# Reviewing nanobody mutations against Cmr5

The nanobody covered a two-part surface on Cmr5, a type III-B CRISPR module-associated protein from Campylobacterales: a largely hydrophobic helical face and the charged C-terminal tail beside it. All structures and binding outcomes here were predicted by a model, never measured.

Target sequence: MSRQTIEQQRAAHALKAVQGVKSDKKFTSLANGLPTMVHVNGLGQAIAFCKGKTEEPYKEIVKMLSEWLCGKGRPFENTKPQDILTTITSRDMHTYRLAQVEAMAYLAWVKKFAKALIGEEKEGDDGKTYS

Starting nanobody: QVQLQESGGGLVQAGGSLRLSCAASGSGFRVGVMGWYRQAPGKQRELVAHSISSDDTNYADSVKGRFTISRDNAKNTVYLQMNSLKPEDTAVYYCNAVVKFRSGRLAEYWGQGTQVTVSS

Predicted complex (target, then binder):
């Protein structure tokens, strides 16, 4: 029933999610690297790595990715985002591969919006002109 | 606080053109992402276009090739050029902006909306 494509839905969700991130350039660095970690090490390993960290950016990116993947029409529909690692280990290979592809597509938007909204410069001192 | 002011809506015949403008006013902020959404009666609000940066834009499939988003960062203003308008484009069009304050805080603002009506 959505009038928008899945790509438009990814973009809308990512924009809203990135708005809730503290303006911390560590988040942008993580968003830049995570798609590669998913591709090289797999979705499960990438999420486990992030969950093993105590710093806020890791919690933030896992939260937004998990909420996306567990949403209606997505690979992990009808599961709880907080259970993402259990969900990953209990799904068949087909569902896992769909989730990995979807994660990379979604994270591409997260990366794009993190660069635009948070930047890679010092927090609050980004060299940009303010009104 | 930031306020968004839309202009340029109105009534136009099918096949015609309109240009929407949205200016962000206030102090102590810069515009990050600006965009246009629309809502027709009885339907959900939908994305029309984002201006993520001067060189990075995103469009809904239904408007690609007909609509062009652009921005003027010096004026904190986003534009939507709407060509080849169809009755299906009839909706209230809302400006949206995500801004960054000097503190580093991000905030989202919406305009009040401007009616676009395309007659056949």
């Amino acid at each position: 029933m959505s009038r928008q494509t899945i790509e438009q839905q990814r973009a809308a969700h990512a924009l809203k999610a990135v708005q809730g991130v503290k303006s911390d350039k560590k988040f942008t660095s993580l968003a830049n690297g995570l798609p590669t970690m998913v591709h090289v090490n797999g979705l499960g390993q990438a999420i486990a790595f992030c969950k093993g960290k105590t710093e806020e950016p890791y919690k933030e990116i896992v939260k937004m990715l998990s909420e996306w993947l567990c949403g209606k029409g997505r690979p992990f529909e009808n599961t709880k985002p907080q259970d993402i690692l259990t969900t990953i280990t209990s799904r068949d290979m087909h569902t896992y591969r769909l989730a990995q592809v979807e994660a990379m597509a979604y994270l591409a938007w997260v990366k794009k919006f993190a660069k635009a909204l948070i930047g890679e410069e010092k927090e609050g001192d980004d060299g940009k002109t303010y009104s | 606080q930031v306020q968004l002011q839309e202009s340029g809506g109105g009534l136009v015949q099918a096949g015609g053109s309109l240009r929407l403008s949205c200016a962000a006013s206030g102090s102590g902020f810069r515009v990050g992402v600006m965009g246009w959404y629309r809502q027709a009666p009885g339907k959900q609000r939908e994305l029309v276009a984002h201006s993520i940066s001067s060189d990075d834009t995103n469009y809904a499939d239904s408007v690609k090739g007909r609509f062009t988003i652009s921005r003027d960062n010096a004026k904190n203003t986003v534009y939507l050029q709407m060509n080849s308008l169809k009755p299906e484009d009839t909706a209230v069009y809302y400006c949206n902006a995500v801004v960054k304050f000097r503190s580093g805080r991000l905030a989202e603002y919406w305009g009040q909306g401007t009616q676009v009506t395309v007659s056949s």

Numbering runs sequentially along each chain, not by an antibody scheme. The starting binder met target L15, W109, F113 and L117 with V33 and CDR2, while CDR1 and CDR3 reached the tail between target D126 and S131. Mutations always refer to the binder, and each mutant was built from and compared with the reference, the best design up to that point.

## F29G/L106F

The call for F29G/L106F was that predicted binding went down. In CDR1, F29 had rested against target S131, sharing a backbone hydrogen bond; in CDR3, L106 had touched target Q19 and L117. With one ring removed and another added, the mutant could not be placed reliably, so contacts offered no explanation.

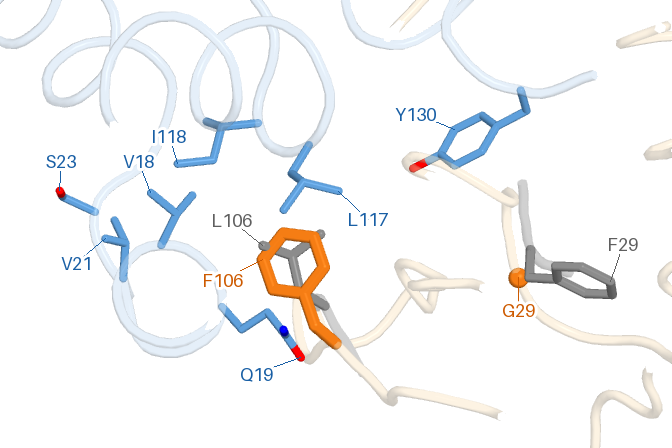
L106F and F29G near target Q19, L117 and Y130, with old side chains gray, new ones orange and target residues blue. Each close-up shows one of several predicted models, with close polar atoms joined by dashes; some don't hold up in repeat predictions, and the text doesn't count them.

## F29R/R102Y

The predicted interaction of F29R/R102Y lost much strength against the reference. Both original residues had held the tail, with CDR3's R102 lying against target Y130 and hydrogen-bonding to the S131 backbone. No dependable complex emerged, possibly because two tail contacts were disturbed together.

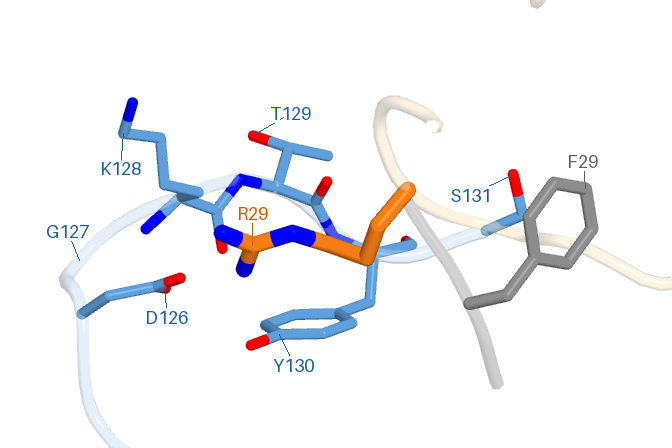
F29R, laid onto the earlier design's pose, beside target D126 through S131.

## F29L/D56Q

F29L/D56Q was flagged as probably looser than the reference in the prediction. L29 kept the backbone bond to target S131, which gained a bond from binder G26 and lost one from N76. In CDR2, neutral Q56 gave up the salt bridge to target K112 and only grazed it, a plausible cost.

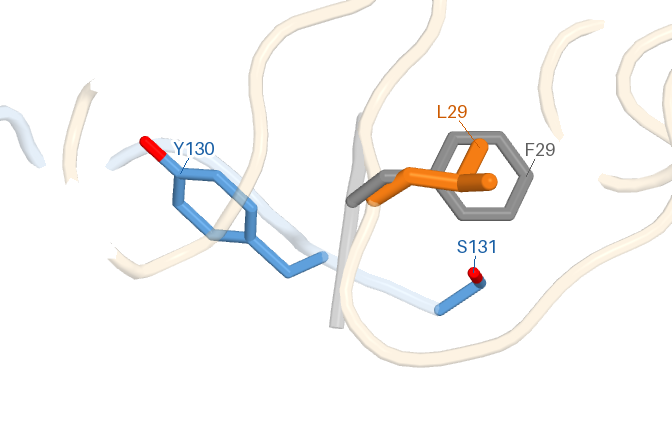
F29L beside target Y130 and S131.

## F29E/G104Y

The computed binding of F29E/G104Y fell far short of the reference. G104 in CDR3 had made a backbone hydrogen bond to target S23. Glycine permits turns that tyrosine resists, but position 29 also became charged, and the uncertain placement left the cause open.

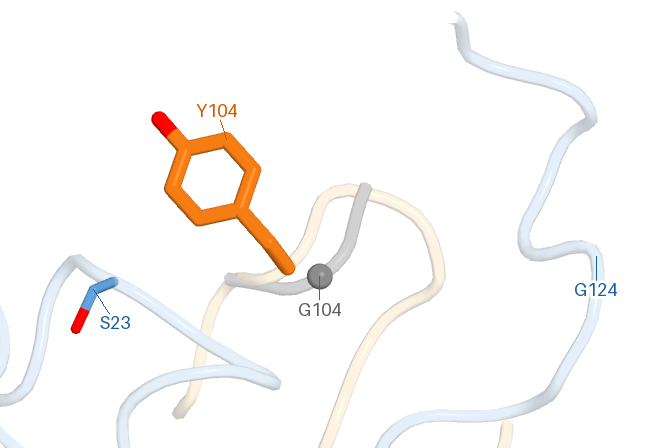
G104Y near target S23 and G124.

## R30W/I52F

Predicted binding after R30W/I52F was on par with the reference. In CDR1, W30 lost arginine's salt bridge to target D126 but escaped the like charge of K128, lying along K128, T129 and Y130. In CDR2, F52 added target A116 to its W109, K112 and F113 contacts, while binder V33 and D56 each lost a contact. Gains and losses may have cancelled.

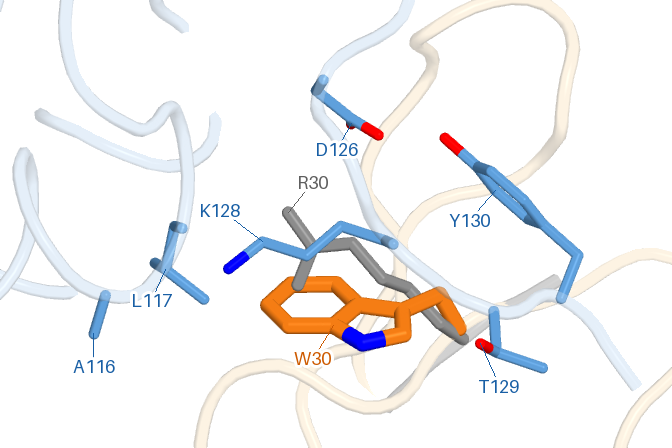
R30W among target D126, K128, T129 and Y130.

## N58M/R105N

For N58M/R105N, the prediction was flat binding. In CDR2, N58 had touched only target W109, whereas the longer methionine also reached E7, Q8 and A11. Position 105 in CDR3 made no lasting contact either way. Wider coverage brought this pair no evident benefit.

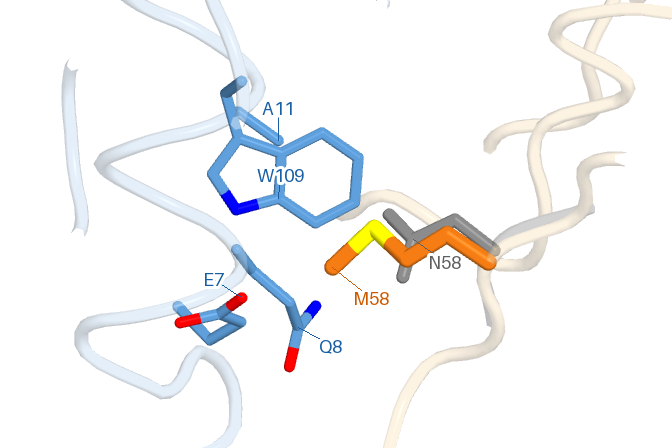
N58M near target E7, Q8, A11 and W109.

## G28K/G32D

G28K/G32D weakened the modelled interaction greatly. G28 had shared a backbone hydrogen bond with target S131, and G32 had skimmed target A116 and L117. The mutant had no trustworthy placement. Charged side chains may have crowded these CDR1 sites, particularly an aspartate facing hydrophobic residues.

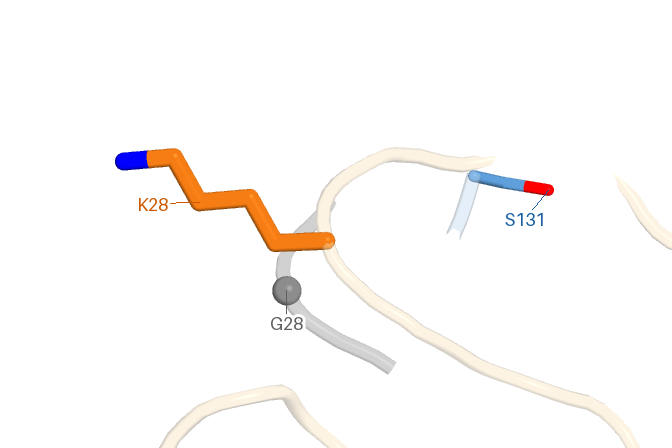
G28K beside target S131.

## F29L/L106N

The model flagged F29L/L106N as probably much looser than the reference. Asparagine put a short polar group where leucine had met target Q19 and L117, and the complex became uncertain. F29L had retained a defined complex alongside D56Q, which cast suspicion on L106N without isolating it.

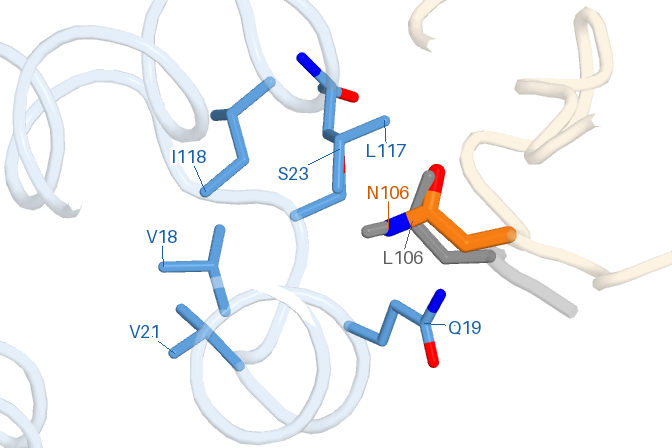
L106N near target Q19, V21 and L117.

## V98I/L106W

V98I/L106W underperformed the reference by a wide margin in predicted binding. Both CDR3 residues had leaned on target Q19 and L117. Enlarging them together may have overfilled that shared space, although no reliable structure was available to show it.

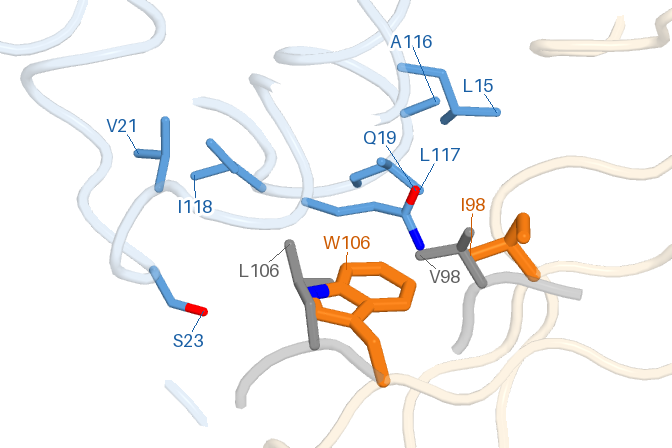
L106W and V98I near target L15, Q19 and L117.

## D56W/V98S

Computed binding after D56W/V98S was worse than the reference's. W56 still touched target K112 but could form no salt bridge. S98 kept both neighbors and hydrogen-bonded to target Q19. Binder R30 gained a bond to the target L117 backbone, while V33 lost contact with L117. The new bonds apparently did not repay the lost charge pair and hydrophobic contact.

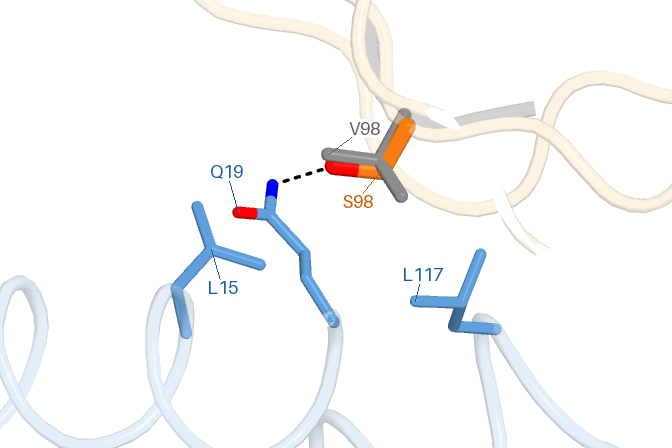
V98S beside target L15, Q19 and L117.

## K100N/R105S

The call for K100N/R105S was lower predicted binding. K100 in CDR3 had paired with target D126 and hydrogen-bonded to the I118 backbone. Shorter, neutral N100 bonded only to the target L117 backbone. Since position 105 again made no persistent contact, the lost lysine seemed the likelier cause.

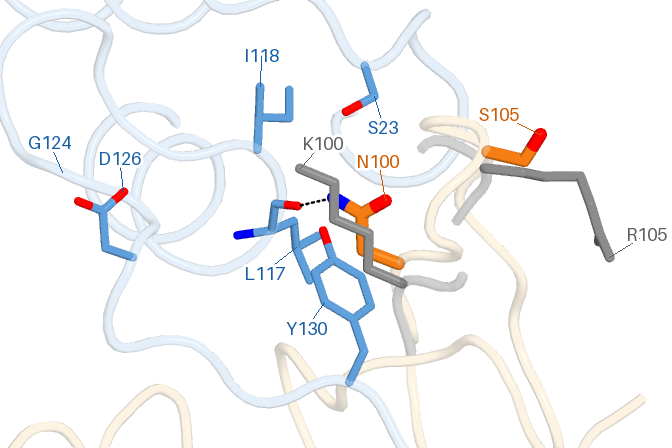
K100N and R105S near target L117, I118 and D126.

## F29L/L106T

The predicted interaction of F29L/L106T was far weaker than the reference's. Threonine offered a short, branched side chain in place of leucine's reach toward target Q19 and L117. As with F29L/L106N, the model settled on no convincing arrangement.

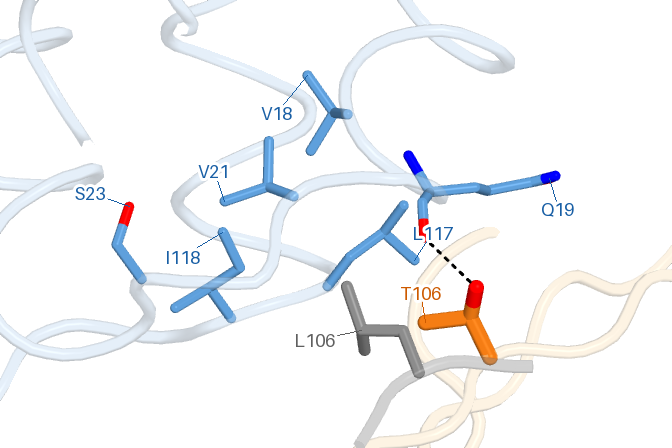
L106T near target Q19, V21 and L117.

## I52Y/F101L

I52Y/F101L was flagged as likely far looser in the prediction. I52 had nestled against target W109, K112 and F113, while CDR3's F101 had only brushed target Y130. The mutant's placement was unresolved. Phenylalanine had fitted at 52 alongside R30W, so tyrosine's hydroxyl or the loss of F101's ring seemed likelier causes than ring size.

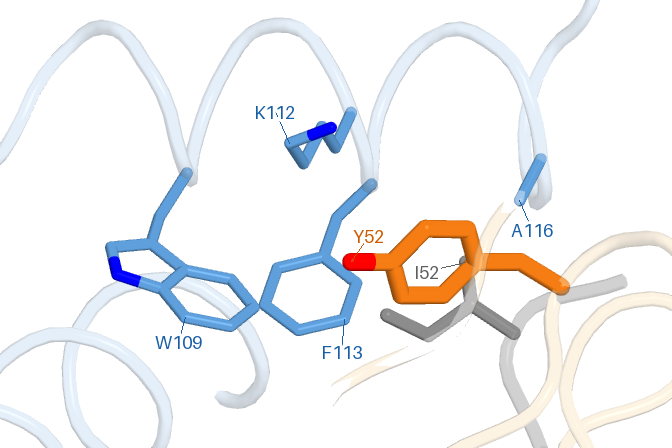
I52Y against target W109, K112, F113 and A116.

## L106G/E108D

Modelled binding of L106G/E108D underperformed the reference. G106 lost target L117 and scarcely reached Q19, while D108 in CDR3 kept its Q19 contact and added a hydrogen bond. That bond may not have made up for the missing leucine, although the complex stayed defined.

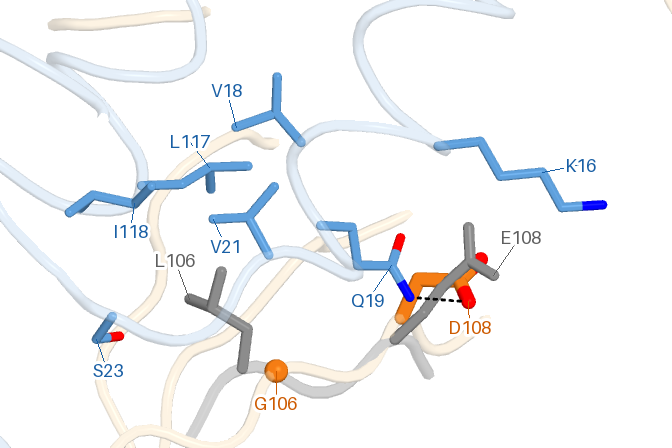
L106G and E108D near target Q19 and L117.

## K100R/L106K

Predicted binding after K100R/L106K was better, and this mutant became the reference. K106 preserved the contacts with target Q19 and L117 and added a hydrogen bond to the V21 backbone. Lysine's slender stem could plausibly stand in for leucine while its amine reached a polar partner. R100 kept the bond to the target I118 backbone but showed no D126 salt bridge in this structure. Neither mutation could be credited alone.

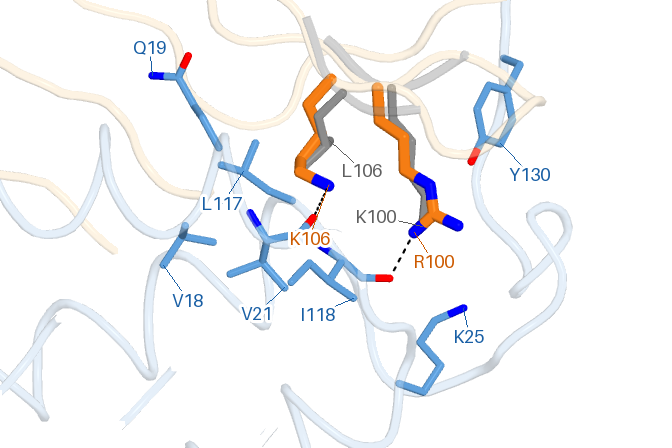
K100R and L106K near target Q19, V21, L117 and I118.

## G28S/N58F

For G28S/N58F, predicted binding went up, and both mutations were carried into the new reference. S28 retained the backbone bond to target S131, while F58 extended from target W109 to E7 and Q8. Methionine had covered similar ground without a gain, so the rigid ring, the serine or the changed background may have made the difference.

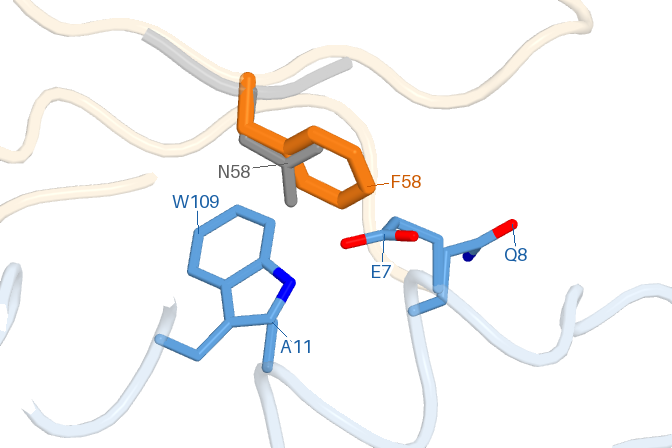
N58F near target E7, Q8, A11 and W109.

## S28A/R100K

The computed interaction of S28A/R100K lost strength against the reference. A28 kept the bond to target S131. In this reference, R100 formed salt bridges with target D24 and D126 and hydrogen bonds with Y130 and the L117 and I118 backbones; lysine kept only D126. Framework contacts also shifted. Arginine's ability to engage several partners at once probably mattered, though S28A may have contributed.

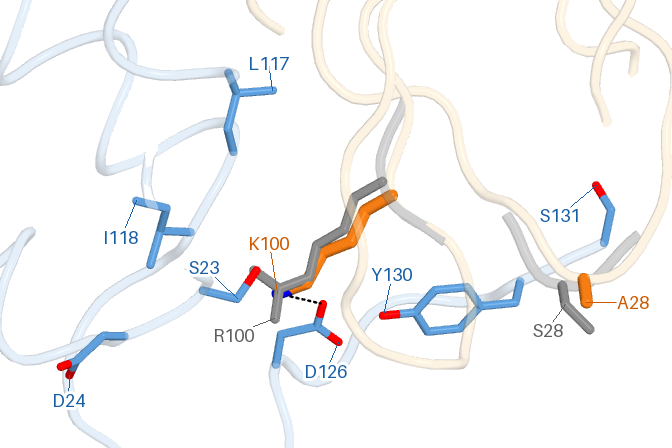
R100K and S28A near target D24, I118, D126, Y130 and S131.

## The final design

The best design carried G28S/N58F/K100R/L106K. Its predicted binding was far better than the starting nanobody's, with moderate confidence in the modelled interface.

Final sequence: QVQLQESGGGLVQAGGSLRLSCAASGSSFRVGVMGWYRQAPGKQRELVAHSISSDDTFYADSVKGRFTISRDNAKNTVYLQMNSLKPEDTAVYYCNAVVRFRSGRKAEYWGQGTQVTVSS

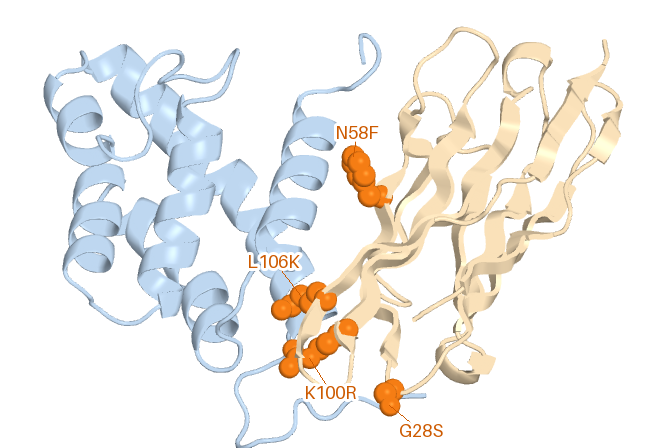
The whole final complex, with the target pale blue, the binder pale orange and side chains that differ from the start as orange spheres.

## What this target wants

The predictions favored hydrophobic side chains over the helical face: binder V33 and V98 against target L15 and L117, I52 against W109 and F113, and F58 beside W109. At its edges they favored complementary charges, with binder D56 meeting target K112 and R100 spanning D24 and D126. Position 106 did best with a long, flexible lysine, which in the final model lay against target L117, bonded to the V21 backbone and paired with D24.

The tail was held by the backbones of binder S28 and F29 at target S131, and by R30 and R102 against Y130. Every mutant that replaced F29 was predicted to bind worse, so the predictions favored keeping it.

They disfavored neutral residues at 56 and 100, aromatic or short side chains at 106, and charging the CDR1 glycines. Because every mutation came with a partner, these preferences remain inferences about individual positions.